# Mutating a nanobody against a bacterial cupin domain-containing protein

Target sequence: MTSAYMQYPTGLDFCPLLEGLERDHCQCPHWGYVIEGSIRVNYEDGTEEVVGAGEIYYWPSGHTVFVEEAVKMVEFSPHDQMSQVLAHVVGKL

Starting nanobody, numbered sequentially like the target: QVQLVESGGGSVQAGGSLRLSCAASGVTDSGYRLGWFRQAPGKQREFVAAIFTYNDNTYYADSVKGRFTITRDNAKNTMYLQMDSLKPEDTAVYYCNAQAIFTFYEDGDYWGQGTQVTVSS

Computed backbone of the complex, before any changes:
Amino acid sequence: MTSAYMQYPTGLDFCPLLEGLERDHCQCPHWGYVIEGSIRVNYEDGTEEVVGAGEIYYWPSGHTVFVEEAVKMVEFSPHDQMSQVLAHVVGKL
Amino acid sequence: QVQLVESGGGSVQAGGSLRLSCAASGVTDSGYRLGWFRQAPGKQREFVAAIFTYNDNTYYADSVKGRFTITRDNAKNTMYLQMDSLKPEDTAVYYCNAQAIFTFYEDGDYWGQGTQVTVSS
């Protein structure tokens, strides 16, 4: 398990950063807590959820995210899966 | 280090145009959201526009949509805000901002010193 404190700016769209992963989505499950801001999660089946300040979340495999309002958040993920996703995302930058 | 220097502020009549520039030294990769914020006297700083370096997607506050255009010139490491159809309520100090999209150990939020825009009726 890896834990992370993250800050993402308003408007960050992970869809283009996840292209090339399996089905162009993040397959790494995430557990976390949003300290402030708002983040929208979209799933492969077309459903979505919005997680706001003070909310705990679980995002199963097969998701993308969009930052609706600049977030501060703490997230826990399986170490190896998260390392692979992060390496992929950083490589797109 | 990321350093941001704004220019192009000034005074114009309502309906006029201005173009702000932000020289963004140290923004060397696709890992930033570049943006413009503004602060009018007695008000909190508010978002105006942003552009992401990894895909050039843009975002605008509702109050400026259709009037302002954010762009950047990668070769010059410079971001621009074209402000058209200016209104007196656009009067503010405009700040250039760079925010790293990943921060692991340090604050990745950088600000310029600001440039004044004054719009007369």
């Amino acid at each position: 398990m890896t834990s992370a404190y993250m800050q993402y700016p308003t408007g960050l769209d992970f869809c283009p950063l996840l292209e090339g992963l399996e089905r162009d989505h993040c397959q790494c499950p995430h557990w976390g807590y949003v300290i402030e801001g708002s983040i929208r999660v979209n799933y492969e089946d077309g459903t979505e959820e919005v997680v706001g300040a003070g909310e705990i979340y679980y995002w199963p495999s097969g998701h993308t995210v969009f930052v609706e309002e600049a977030v501060k958040m703490v997230e826990f993920s399986p170490h190896d899966q998260m390392s692979q996703v992060l390496a992929h995302v950083v490589g797109k930058l | 280090q990321v350093q941001l220097v704004e220019s192009g502020g000034g005074s114009v009549q309502a309906g006029g145009s201005l173009r702000l520039s932000c020289a963004a030294s140290g923004v060397t990769d696709s890992g930033y959201r570049l943006g413009w914020f503004r602060q009018a006297p007695g008000k909190q700083r508010e978002f105006v526009a942003a552009i992401f370096t990894y895909n050039d997607n843009t975002y605008y506050a509702d109050s400026v949509k259709g009037r302002f255009t954010i762009t950047r010139d990668n070769a010059k490491n410079t971001m621009y805000l074209q402000m058209d159809s200016l209104k007196p309520e656009d009067t503010a100090v405009y700040y250039c901002n760079a925010q790293a999209i990943f921060t692991f150990y340090e604050d990745g939020d950088y600000w310029g010193q600001g440039t004044q825009v004054t719009v007369s009726s």

All structures and binding outcomes here are computed predictions, not measurements.

## Step 1: leucine in place of Tyr54

The nanobody's Tyr54, in CDR2, rests against target Leu12, Pro16 and Leu17 and hydrogen-bonds to the Asp13 backbone. Is the leucine variant predicted to bind better?

Result: No, predicted worse, so Tyr54 stays. No reliable pose emerges, but this hydrophobic patch may need a broad aromatic ring.

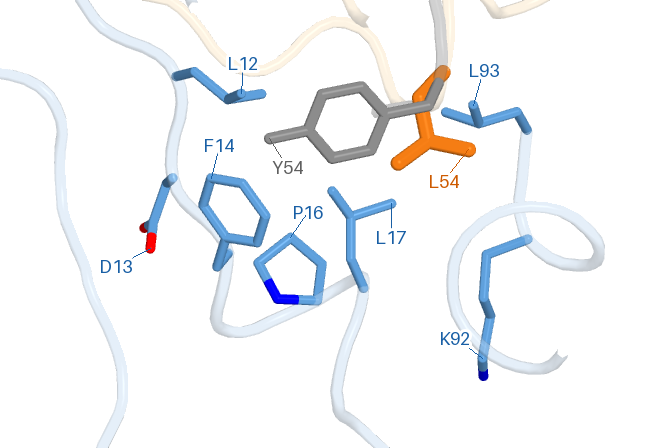
Leucine (orange) in place of Tyr54 (gray), with target residues (blue) including Leu12, Pro16 and Leu17. Dashes in these pictures mark polar contacts in a single prediction; the text goes by what most predictions agree on, which may be fewer bonds.

## Step 2: valine in place of Ile101 and Phe104, serine in place of Thr103 and Tyr105

In CDR3, Ile101 contacts target Pro9, Leu12 and Leu93, and Phe104 meets Leu86. Thr103 grazes target Tyr5 and Gln7, while Tyr105 has no stable partner. Are these mutations together expected to enhance or reduce affinity?

Result: Expected to enhance it, and this becomes the parent sequence. Val101 keeps target Leu12 and Leu93, Val104 loses contact, and both serines brush Gln7. The nanobody's Arg33, Phe47 and Tyr59 gain target Thr10, while Ser30 loses Leu93 and Tyr54 loses Leu12 and Asp13. A slimmer loop may let the nanobody settle differently, but no single mutation can be credited.

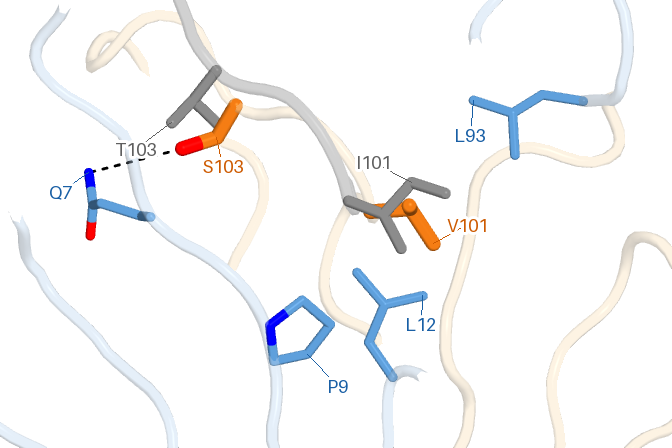
Valine in place of Ile101 and serine in place of Thr103, with target Gln7, Pro9, Leu12 and Leu93.

## Step 3: tyrosine in place of Phe52

Phe52, in CDR2, lies against target Gly11 and Leu12. True or false: relative to the parent sequence, tyrosine is predicted to favor binding.

Result: False; it is predicted to disfavor binding strongly, and Phe52 stays. The variant has no dependable pose. The fit here may be too close for an added hydroxyl.

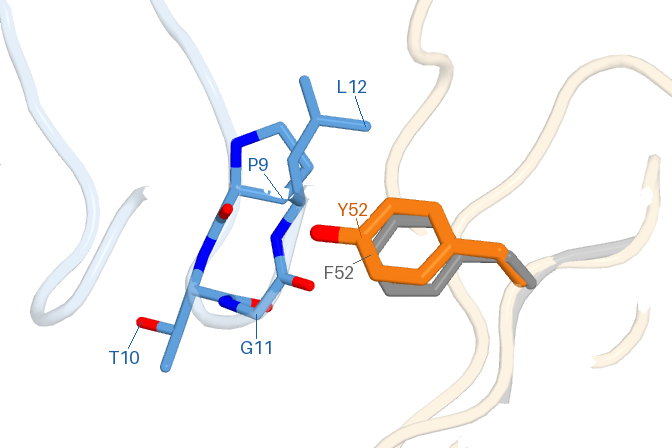
Tyrosine in place of Phe52, overlaid on the parent's pose, with target Gly11 and Leu12.

## Step 4: histidine in place of Arg33

Arg33, in CDR1, contacts target Pro9 and hydrogen-bonds to the Thr10 backbone. Is the histidine variant predicted to retain less affinity than the parent sequence?

Result: Yes, far less, so Arg33 stays. The complex cannot be modelled with confidence. A rigid ring close to the backbone may fit poorly beside Pro9.

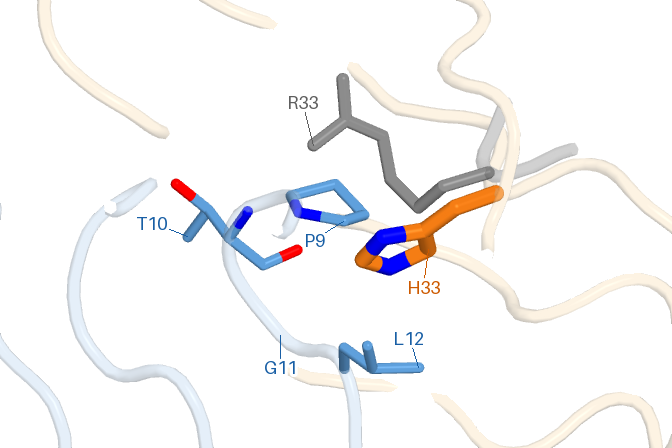
Histidine in place of Arg33, with target Pro9 and Thr10.

## Step 5: asparagine in place of Tyr59

Tyr59, in CDR2, covers target Thr10, Gly11 and Phe66. Does asparagine raise, lower or preserve predicted binding?

Result: It lowers it sharply and is dropped. No clear pose is found. A short polar side chain probably cannot span the target's loop and neighboring strand as the ring does.

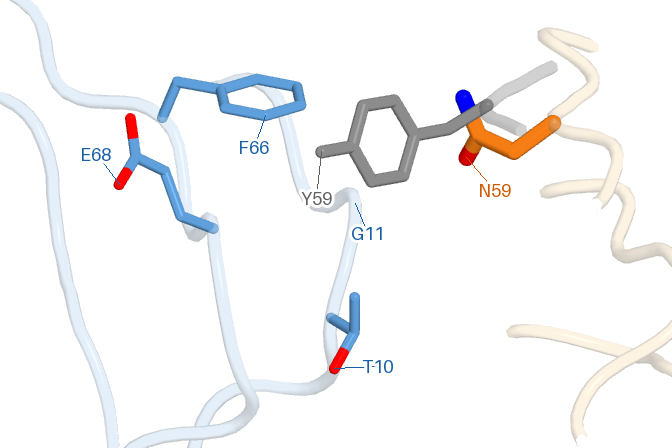
Asparagine in place of Tyr59, with target Thr10, Gly11 and Phe66.

## Step 6: lysine in place of Tyr59

Lysine offers a long, positively charged alternative to the ring lying on target Thr10, Gly11 and Phe66. Is this variant predicted to be the better binder?

Result: No, predicted far worse, and Tyr59 stays. The pose is again uncertain. Both replacements suggest that a flat aromatic face matters more than length or polarity.

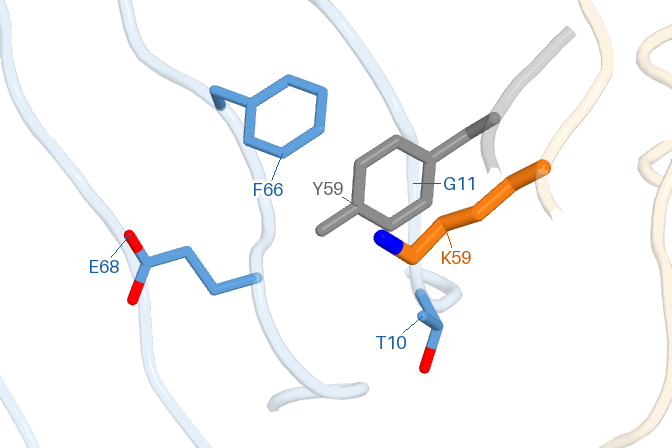
Lysine in place of Tyr59, with target Thr10, Gly11, Phe66 and Glu68.

## Step 7: alanine in place of Ser105

Ser105, in CDR3, only skims target Tyr5 and Gln7. Is alanine expected to be affinity-enhancing or affinity-reducing?

Result: Expected to be neither, so Ser105 stays. The Ala105 backbone hydrogen-bonds to target Gln7. Such a bond needs no particular side chain, and the serine hydroxyl seems to add little.

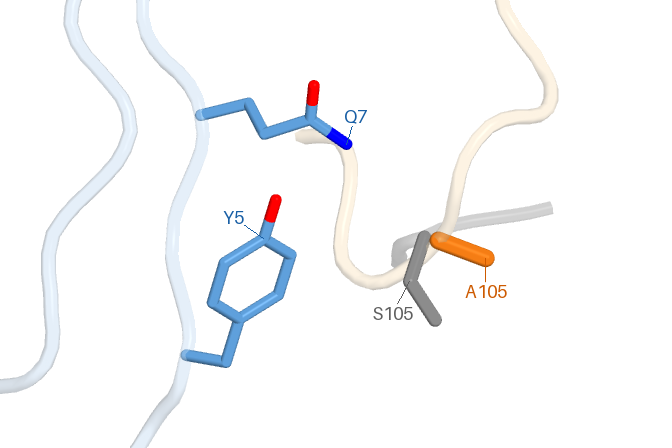
Alanine in place of Ser105, with target Tyr5 and Gln7.

## Step 8: asparagine in place of Gly31

Gly31, in CDR1, makes no lasting contact with the target. True or false: asparagine is predicted to favor binding.

Result: True, and Asn31 joins the parent sequence. It reaches target Leu93, the last residue of the chain. That contact may help, as may stiffening the loop by replacing a glycine.

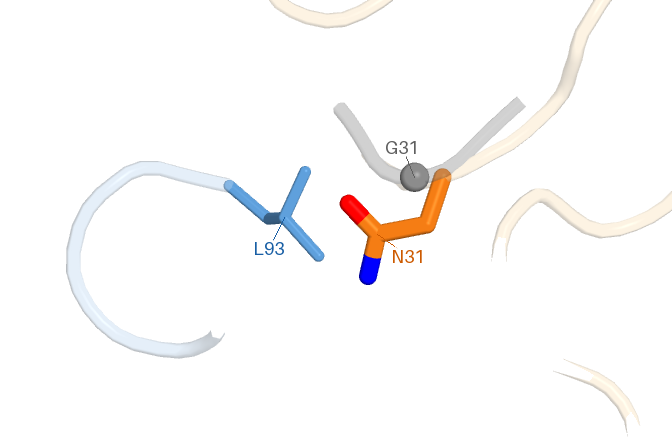
Asparagine in place of Gly31, with target Leu93.

## Step 9: glutamate in place of Gln99

Gln99, in CDR3, sits against target Pro9. Is the glutamate variant predicted to retain less affinity?

Result: Yes, less, so Gln99 stays. Glu99 still touches Pro9, so the contacts do not explain the drop. Partly burying a negative charge against a nonpolar ring may be costly.

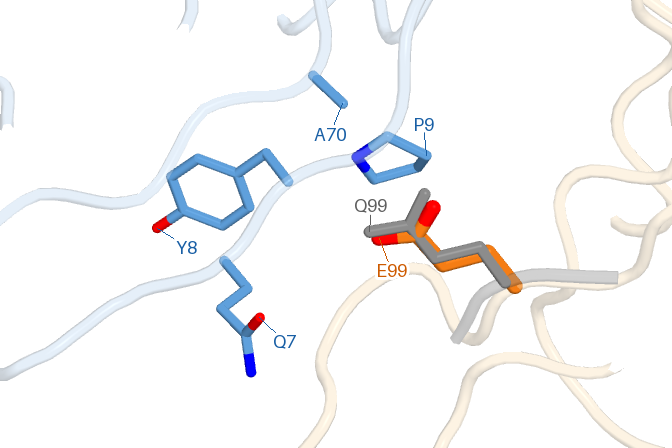
Glutamate in place of Gln99, with target Gln7, Tyr8, Pro9 and Ala70.

## Step 10: isoleucine in place of Phe102

Phe102, in CDR3, nestles among target Tyr8, Phe14, Val89 and Leu93. Does isoleucine raise, lower or preserve predicted binding?

Result: It raises it and is carried forward. Ile102 keeps only Leu93, and the nanobody's Ser30 gains a hydrogen bond to that residue's backbone. Backbone hydrogen bonds from Ser103 and Ser105 to target Gln7 disappear, as does a salt bridge from Glu106 to target Lys72. These mostly lost contacts do not explain the gain; a smaller side chain may simply seat more easily.

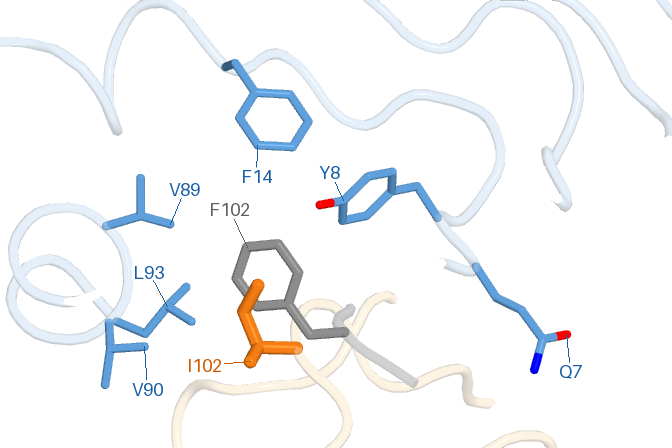
Isoleucine in place of Phe102, with target Tyr8, Phe14, Val89 and Leu93.

## Step 11: leucine in place of Asn57

Asn57, in CDR2, lightly brushes target Pro16. Is the leucine variant predicted to bind better?

Result: No, predicted far worse, and Asn57 stays. Leu57 finds no stable partner. So faint a lost contact hardly explains the drop; asparagine may instead support the shape of CDR2.

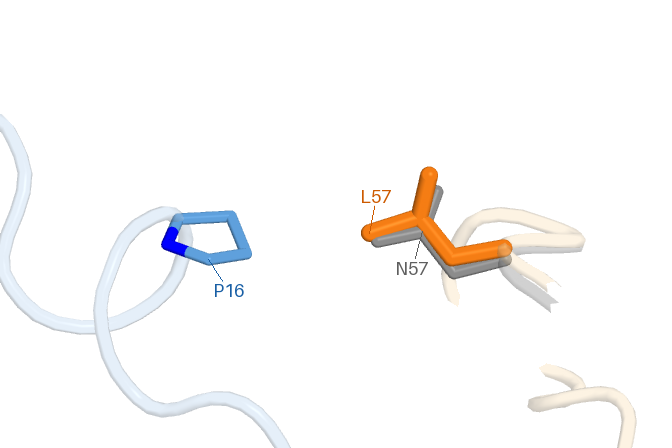
Leucine in place of Asn57, with target Pro16.

## Step 12: methionine in place of Ser30

Ser30, in CDR1, hydrogen-bonds to the backbone of target Leu93. Is methionine expected to enhance or reduce affinity?

Result: Expected to do neither, so Ser30 stays. Met30 makes no consistent contact, but Asn31 settles back onto target Leu93, Ile102 reaches Tyr8, and Ser103 regains its backbone bond with Gln7. These may offset the loss.

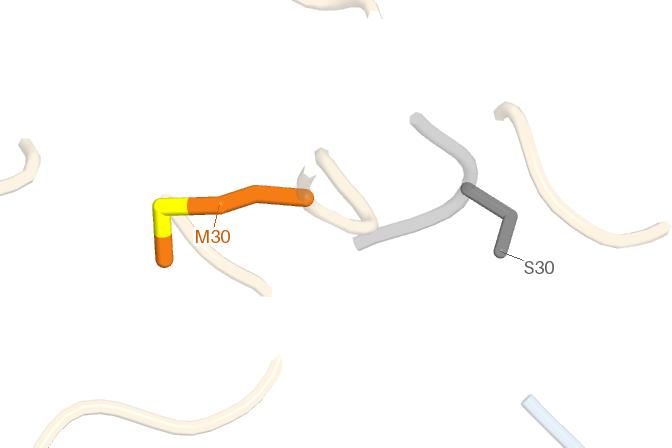
Methionine in place of Ser30, with the parent overlaid on the new pose and no target residue near enough to draw.

## Step 13: valine in place of Ile102

Ile102 leans on target Leu93, and valine is one carbon shorter. True or false: this mutation is predicted to favor binding.

Result: False; predicted binding is about the same, and Ile102 stays. Val102 also reaches Leu93, so a compact branched side chain appears sufficient.

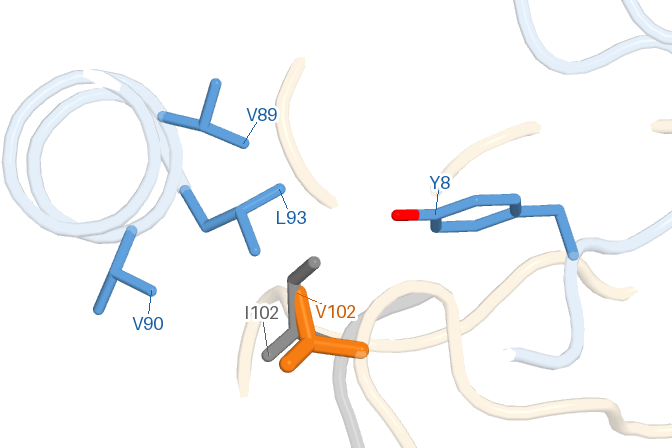
Valine in place of Ile102, with target Tyr8, Val89, Val90 and Leu93.

## Step 14: valine in place of Phe52

Valine puts a smaller hydrophobic group where Phe52 meets target Gly11 and Leu12. Is this variant predicted to retain less affinity?

Result: Yes, far less, so Phe52 stays. No convincing pose forms. Valine probably leaves a gap where tyrosine adds too much, suggesting a site closely matched to phenylalanine.

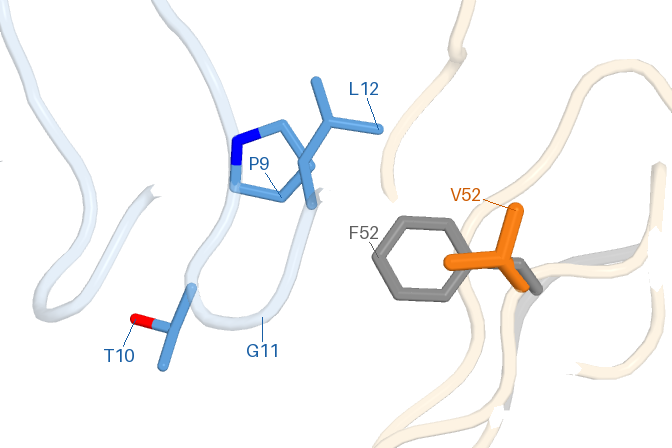
Valine in place of Phe52, overlaid on the parent's pose, with target Gly11 and Leu12.

## Step 15: phenylalanine in place of Tyr54

In the current parent sequence, Tyr54 contacts target Leu17 and Leu93. Does phenylalanine raise, lower or preserve predicted binding?

Result: It raises it and is kept. Phe54 holds both leucines and adds target Pro16. Given the earlier leucine variant, this patch seems to favor a ring, and the hydroxyl, no longer bonded to target Asp13, may have been a burden.

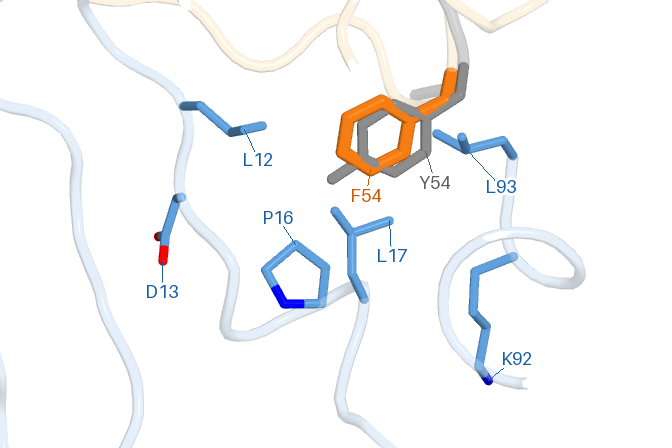
Phenylalanine in place of Tyr54, with target Pro16, Leu17 and Leu93.

## Step 16: serine in place of Arg33

Arg33 still touches target Pro9 and bonds to the Thr10 backbone. Is the serine variant predicted to be the better binder?

Result: No, predicted comparable, so Arg33 stays. Ser33 keeps Pro9 but loses the bond, while the nanobody's Phe54 gains target Leu12. Arginine's charge seems dispensable, so histidine's problem was more likely its shape.

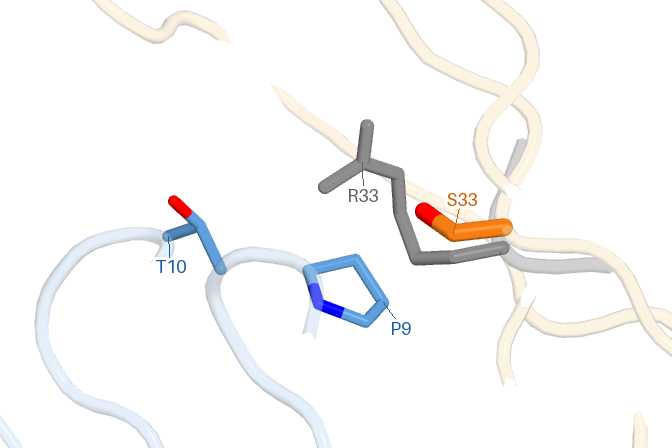
Serine in place of Arg33, with target Pro9 and Thr10.

## The resulting design

The best design comes from step 15 and carries the mutations of steps 2, 8, 10 and 15. It is predicted to bind far better than the starting nanobody, with a confidently modelled interface.

Final sequence: QVQLVESGGGSVQAGGSLRLSCAASGVTDSNYRLGWFRQAPGKQREFVAAIFTFNDNTYYADSVKGRFTITRDNAKNTMYLQMDSLKPEDTAVYYCNAQAVISVSEDGDYWGQGTQVTVSS

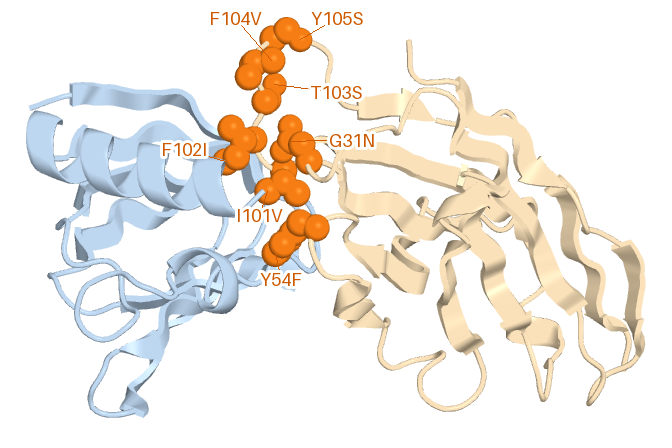
The final complex, with the target pale blue, the nanobody pale orange and side chains that differ from the start as orange spheres.

## What this target wants

The predictions favor aromatic CDR2 side chains on the target's Thr10 to Leu17 stretch: Phe52 on Gly11 and Leu12, Tyr59 on Thr10, Gly11 and nearby Phe66, and Phe54 on Pro16, Leu17 and Leu93. Framework Phe47 also meets target Thr10.

Around target Leu93, they favor compact hydrophobic residues in CDR3: Val101, tested only in a group, and isoleucine or valine at 102. Asparagine is preferred to glycine at nanobody position 31, although its contact does not persist. Beside target Pro9, neutral Gln99 and either arginine or serine at 33 fit. Nanobody positions 30 and 105 tolerate the changes tried.

In the nanobody, the predictions argue against tyrosine or valine at 52, nonaromatic replacements at 54 or 59, histidine at 33, leucine at 57 and a negative charge at 99.